Engineer: Which surface of the target, a DUF4276 family protein from Pseudomonadota, does this 74-residue minibinder cover?

Target: MRRVLVVGEDALCCALGERLVSTCLQGWQLAQTPIDTKGVTKLAAALPRYLEQARHVQPVLCIADTDGRCVAELLSQWLPRPDARLVLRLAVREAESWVLADREGFAEALAVPLNKLPQAPDEESDPKRLILTLVRRSKKRLLRQEMVSPDDPSKPGSGYNLHLCAFVHQHWNARHAAQRSPSLARALRRLETLGADHG

Starting binder: MSEIEFLEKAAEKFNKELKKKGLNFIFHVMPLPNKGYVFELLGDTPDDKLFKKIEKEIIKEVKKKLKEFRKKKK

In silico complex, binder last:
């Protein structure tokens, strides 16, 4: 039974990573509960340790976003000696773009209008703000109350991560999302290559 | 010079060209235990057509260089 370690910069990245494993690496087990590094800076600082684990213990999948920073520059700094067993994927702008890419799943589970969801979420300049705009008007009172700050509708509420991670775990379909997100499709392809090369 | 060292130098040249063209892409070559390689283009772009074009071109060229390197080592 093959194993993989999932590392995310936050809870949402961890949830996405877990779903990507179940989708692309069928029959593999998580080596442990995904590691939430609580920030991209901490994830980057830990990459040498994860590279050693990838080389000697089991493959590692790392998920983070760059908040619009240059991926090529970050990877030059963070991963000067890449390894085939460490898969580091940086969401285009925010991990929320991958969440929004399962348009039908998102609209149904979060009870928001399908026609308000973007056709090309990788092109969204602020996917998190879009999610807040959508769920502020959700048909589900609990989502309106918990996902959006009561003091500022442009800011997340205390339940934002809880409800979004629940959606990712329970409903989000990575294959459907990849039809709308080229960056996600590239991540799936890389993981499927990992499974084929090491299976 | 080893095969992986040759490929890493080739990747360095491609990455200099990508930077010169203002493309926010980085190309990696990573050895596999079975003496194969992973060739991967990474980048932050919603423009999938451009990404796929650059990826195809670089992988084609690096595979050509590898074949030439292997012929010289015979």
């Amino acid at each position: 039974m093959r194993r993989v370690l999932v590392v995310g910069e936050d809870a949402l990245c961890c949830a996405l990573g877990e779903r990507l494993v179940s989708t692309c690496l069928q029959g593999w087990q998580l080596a442990q509960t995904p590691i939430d590094t609580k920030g991209v800076t901490k994830l980057a600082a830990a990459l040498p340790r994860y590279l050693e684990q990838a080389r000697h213990v089991q493959p590692v999948l790392c998920i983070a976003d760059t908040d619009g920073r240059c991926v090529a520059e970050l990877l030059s700094q963070w991963l000067p000696r890449p390894d085939a067993r460490l898969v580091l994927r940086l969401a285009v702008r925010e991990a929320e773009s991958w969440v929004l890419a399962d348009r039908e799943g998102f609209a149904e589970a979060l009870a928001v209008p399908l026609n308000k969801l973007p056709q090309a979420p990788d092109e969204e300049s602020d996917p998190k703000r879009l999610i807040l705009t959508l769920v502020r008007r959700s048909k589900k009172r609990l989502l309106r109350q918990e996902m959006v700050s009561p003091d500022d509708p442009s800011k997340p509420g205390s339940g934002y991560n809880l409800h979004l991670c629940a959606f990712v775990h329970q409903h989000w379909n990575a294959r459907h999302a990849a039809q709308r997100s080229p960056s996600l499709a590239r991540a799936l392809r890389r993981l499927e290559t990992l499974g084929a090369d090491h299976g | 010079m080893s095969e992986i060292e040759f490929l890493e130098k080739a990747a360095e040249k491609f990455n200099k060209e990508l930077k010169k063209k203002g493309l926010n892409f980085i190309f990696h070559v990573m050895p596999l235990p079975n003496k194969g390689y992973v060739f991967e283009l990474l980048g932050d772009t919603p423009d999938d057509k451009l990404f796929k074009k650059i990826e195809k071109e670089i992988i084609k060229e690096v595979k050509k260089k590898l074949k030439e390197f292997r012929k010289k080592k015979k």

Analyst: The binder's strands lie across the target's C70 to A84 stretch and reach R89, R190 and D197, while its second helix meets target R186 and R189. All structures and outcomes here are computed, with nothing measured in a lab.

Engineer: Binder L32 touches target D197, and D44 touches target V71 and V92. What should L32I with D44L do to engagement?

Analyst: Probably nothing much, so the start remains the working design. I32 keeps its contact, L44 loses V71, and binder K35 reaches D197, perhaps compensating.

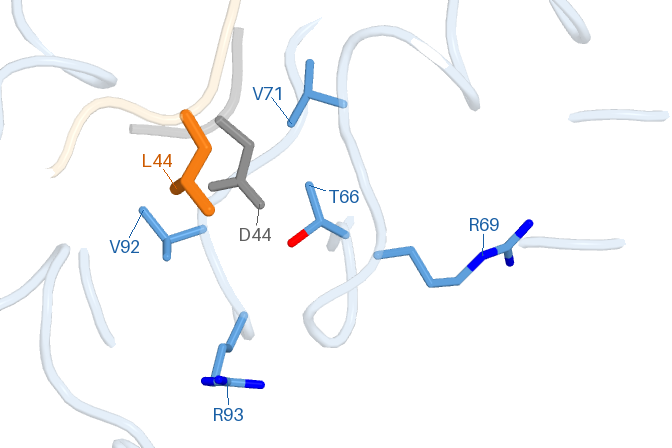
D44L near target V71 and V92, with the old side chain gray, the new orange and target residues blue. Only one of the repeated predictions is pictured each time, with dashes for its possible hydrogen bonds; some don't hold up in repeat predictions, and the text doesn't count them.

Engineer: Binder V38 rests against target R190, and L42 against target L75. Would dropping V38L with L42Q mean missing a better binder?

Analyst: Yes, it is predicted to bind better and becomes the working design. The longer L38 also reaches target A84, and Q42 adds target R89. Glutamine may suit this partly polar spot, though either replacement could be responsible.

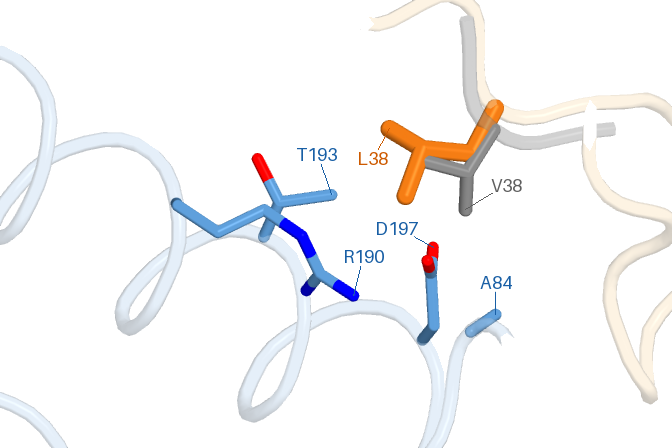
V38L near target A84 and R190.

Engineer: Binder I26 touches target A72, L75 and S76, and E55 pairs with target R189. Is binding lost with I26H and E55A, plus L38E and Q42I at the positions just changed?

Analyst: Yes, predicted binding falls sharply. H26 keeps its neighbours, but A55 loses the salt bridge, I42 loses R89, and E38 sits near target D197. Repulsion between those acids may compound the losses.

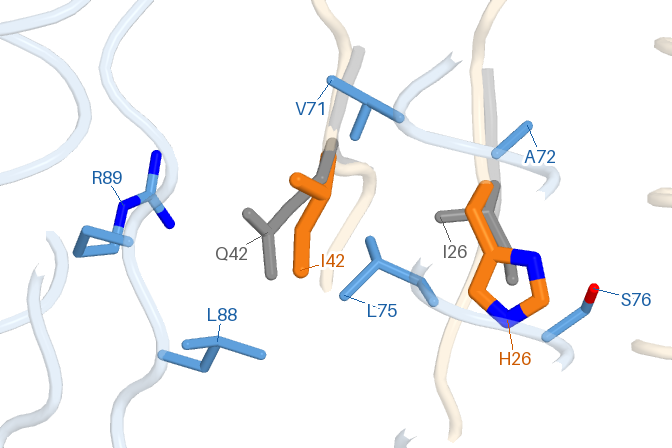
I26H and Q42I near target A72, L75, S76 and R89.

Engineer: Binder G43 grazes target V71 and R186, while D48 touches target P182 and pairs with R186. Can you tell whether G43M with D48E damages the interface?

Analyst: Yes, binding likely suffers. E48 keeps both contacts and M43 leans on R186, but binder E55 loses its salt bridge. Bulk in place of glycine may shift the binder.

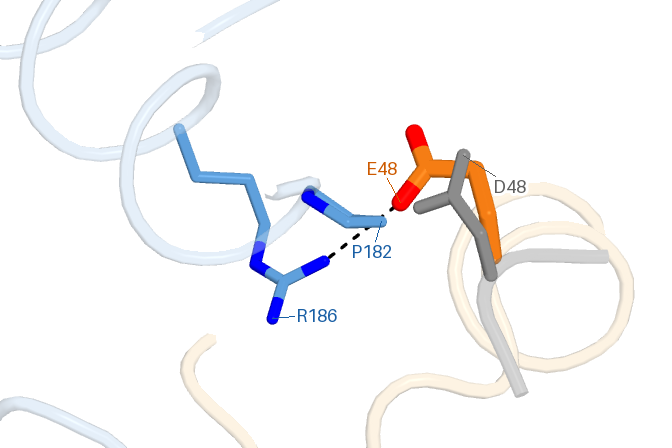
D48E beside target P182 and R186.

Engineer: Binder I26 and G43 sit as before, and D44 touches target V71. Is binding preserved with I26A, G43P and D44H?

Analyst: No, the prediction is much weaker. A26 retains only target L75, P43 meets target T66 and L90, and H44 turns to target S183 and R186. Alanine covers less surface, and proline may distort the strand.

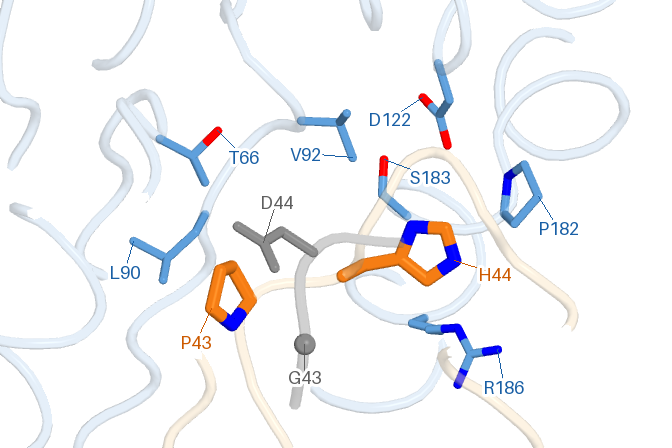
D44H and G43P near target T66, L90, S183 and R186.

Engineer: Binder K19 and N34 have no stable target contact, unlike I26 on its helical patch. Predict the consequence of K19E, I26L and N34H.

Analyst: Engagement probably stays about level, and the working design stands. L26 covers the same patch, E19 makes no lasting contact, and H34 only brushes target D197, which may explain why little changes.

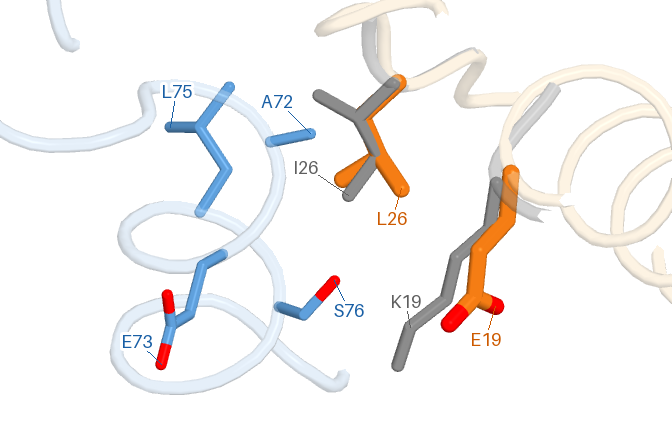
I26L and K19E, with target A72, L75 and S76.

Engineer: Binder N24 touches target C70, M30 covers target P82 to A84, and F51 lies against target R186. Would skipping the candidate with N24R, M30R and F51E forfeit a better binder?

Analyst: No, expected binding declines steeply. The binder cannot be placed reliably, so there are no trustworthy contacts to explain why.

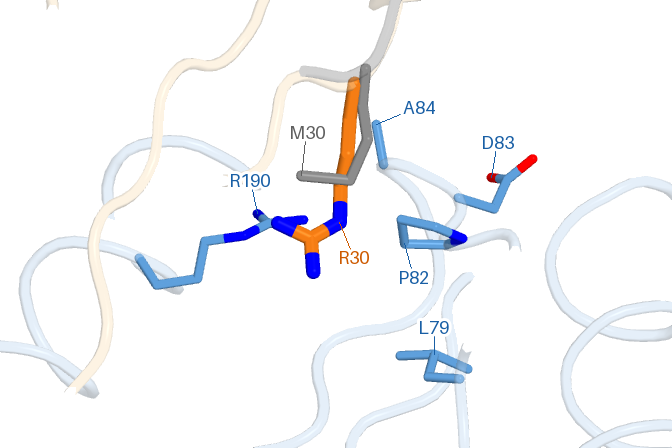
M30R with target P82, D83 and A84.

Engineer: Binder I26 still meets target A72, L75 and S76, and F51 meets target R186. Is binding lost with I26R and F51Y?

Analyst: No, it is predicted to hold, though neither replacement carries forward. Both keep their partners. Arginine's long hydrocarbon stem may stand in for isoleucine, and tyrosine preserves the aromatic ring.

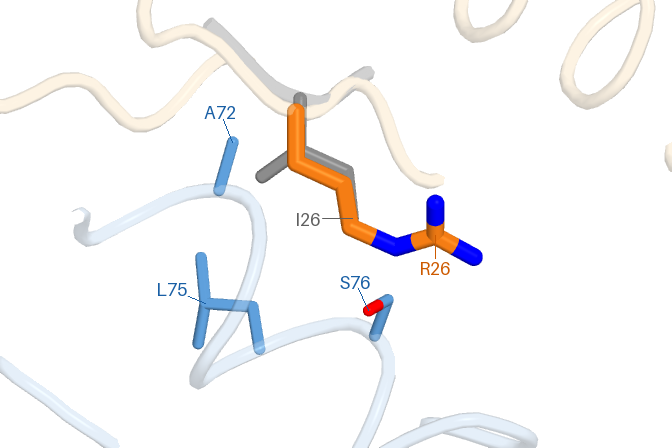
I26R beside target A72, L75 and S76.

Engineer: Binder E40 forms salt bridges with target R89 and R190, near L38 on target A84 and R190. With I26 and G43 placed as before, do I26V, L38E, E40Y and G43Y damage the interface?

Analyst: Yes, binding likely suffers badly. No dependable arrangement emerges, so blaming the removal of those salt bridges is only a guess.

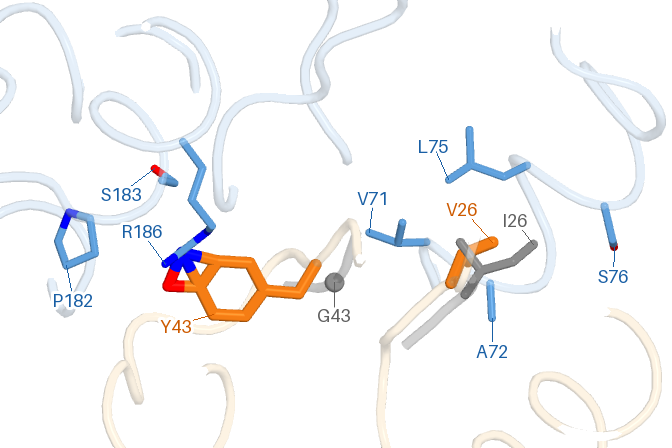
I26V and G43Y with target V71, L75 and R186.

Engineer: Binder E40 pairs with those arginines, Q42 touches target L75 and R89, and F51 touches target R186. Does binding survive E40M, Q42M and F51Y?

Analyst: It is predicted to be greatly reduced. M40 touches R190 without a salt bridge, M42 keeps only L75, and Y51 stays on R186. Since F51Y is tolerated alongside I26R, the methionines are the likelier cause.

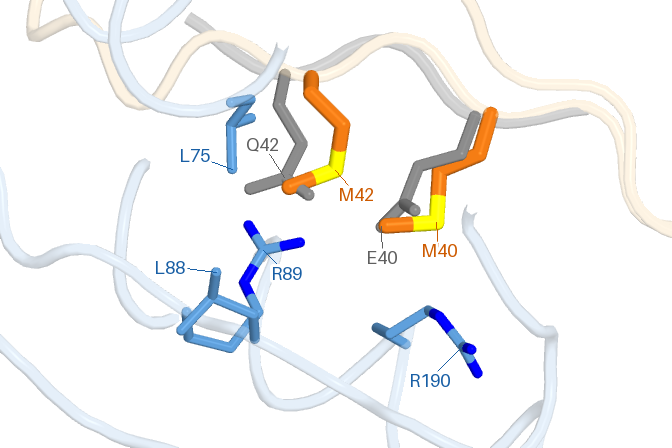
Q42M and E40M near target L75, R89 and R190.

Engineer: What happens to engagement with E40N and D48M? Both original acids pair with target arginines.

Analyst: It probably becomes far weaker. The binder sits differently, with N40 hydrogen-bonding to target R19 and S22, and M48 against target E104 and H176. The acids may help hold it at the original site.

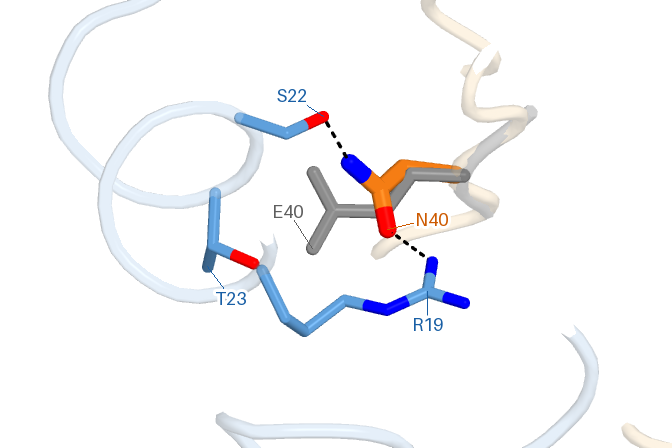
E40N near target R19, S22 and T23, with the old binder laid onto the new pose.

Engineer: Binder N24 touches target C70, I26 covers the adjoining helix, and P33 skims target H198. If I drop N24D, I26Y and P33S, do I miss a better binder?

Analyst: Yes, modelled binding improves, making this the working design. D24 hydrogen-bonds to the backbone of target V71 and A72, Y26 keeps the helical patch, and S33 bonds to target D197. Binder H28 also gains a bond to target L79's backbone. Aspartate may suit the exposed amides at the helix's start, although asparagine makes these bonds in some candidates without benefit.

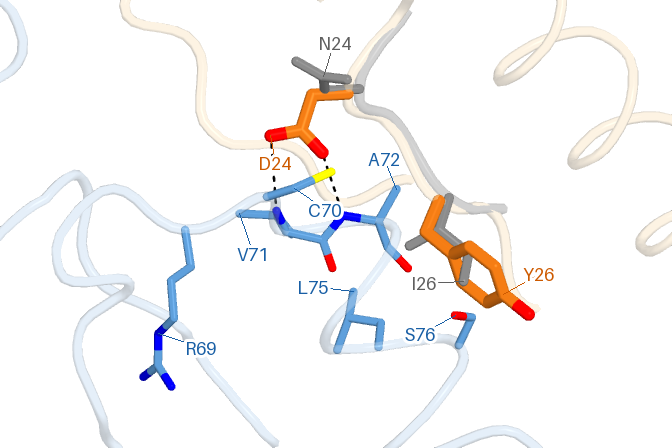
I26Y and N24D near target C70, V71, A72 and L75.

Engineer: Binder L32 touches target D197, and binder F69 has no stable contact. Q42 meets target L75 and R89 and now bonds to target L88's backbone. Is binding lost with L32D, Q42L and F69W?

Analyst: Yes, it is expected to decline. L42 keeps only L75, W69 stays unengaged, and D32 brings negative charge near D197, which loses its bonds to binder S33. Repulsion and lost polar contacts could both contribute.

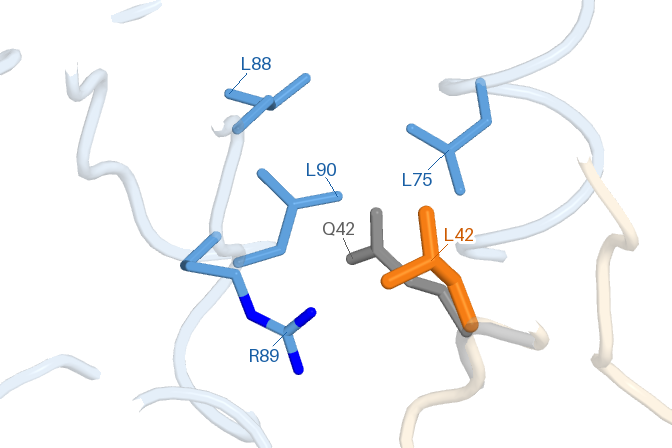
Q42L near target L75, L88 and R89.

Engineer: Binder L32 and S33 contact target D197, D44 meets target T66, V71 and V92, and D48 meets target P182 and R186. Would L32V, S33P, D44G and D48E harm the interface?

Analyst: No, they likely benefit binding, and all carry forward. V32 and E48 keep their partners, while P33 loses its bonds, G44 makes only glancing contact, and binder E55 loses its salt bridge. However, binder K35 settles against D197 and G43's backbone bonds to R186. Glycine's flexibility may let the loop fit better, but its effect is not isolated.

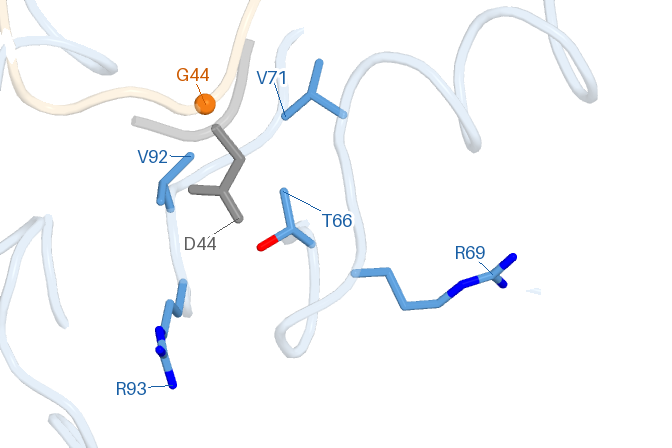
D44G near target T66, V71 and V92.

Engineer: Binder K35 bonds to the backbone of target A196 and D197, Q42 to that of target L88, and E48 pairs with target R186. Is binding preserved with K35G, Q42V and E48D?

Analyst: No, predicted binding is reduced. G35 loses contact and V42 keeps only target L75. D48 retains its salt bridge and binder E55 regains its own, so the lost hydrogen bonds seem the likelier cause.

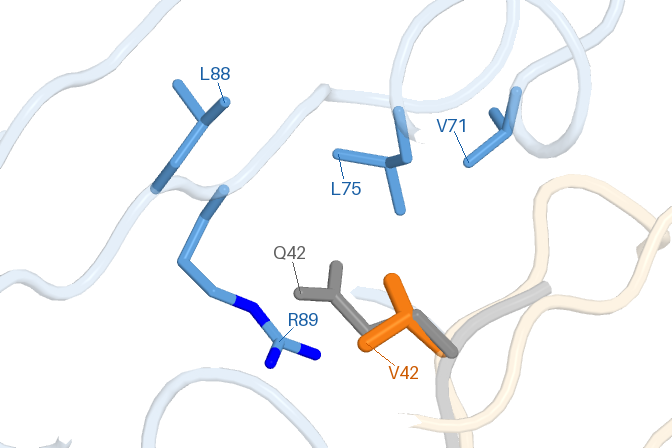
Q42V near target L75, L88 and R89.

Engineer: Which design comes out best overall?

Analyst: The one carrying N24D, I26Y, L32V, V38L, L42Q, D44G and D48E. It is predicted to bind far better than the start, with a confidently modelled interface.

Final binder: MSEIEFLEKAAEKFNKELKKKGLDFYFHVMPVPNKGYLFELQGGTPDEKLFKKIEKEIIKEVKKKLKEFRKKKK

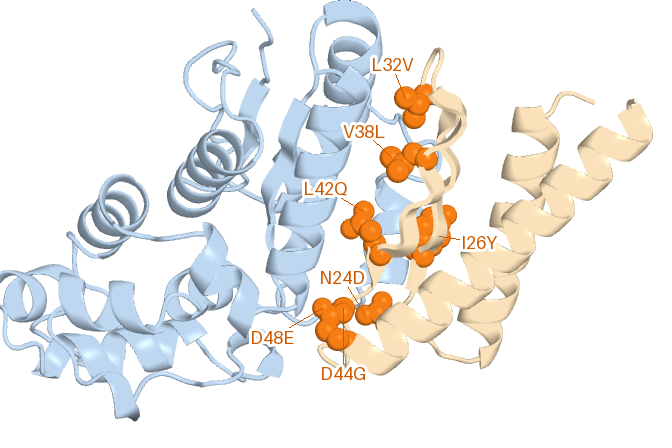
The final complex, with the target pale blue, the binder pale orange and side chains that differ from the start as orange spheres.

Engineer: So what does this target want from a binder?

Analyst: Replacements always come in groups here, so individual roles are inferred. The predictions favor acids at binder positions 40 and 48, facing target R89, R190 and R186, and glutamine at 42, which both touches target L75 and bonds to target L88's backbone. Binder D24, H28 and K35 add further hydrogen bonds to the target's backbone.

For packing, they favor a sizeable side chain such as tyrosine at binder position 26, nonpolar residues at 30, 32 and 38, and an aromatic ring at 51. Glycines at 43 and 44 may let the binder's backbone approach target R186. They disfavor acids at binder positions 32 or 38 near target D197, nonpolar residues at 42, bulk or proline at 43, and removing the charge at 40.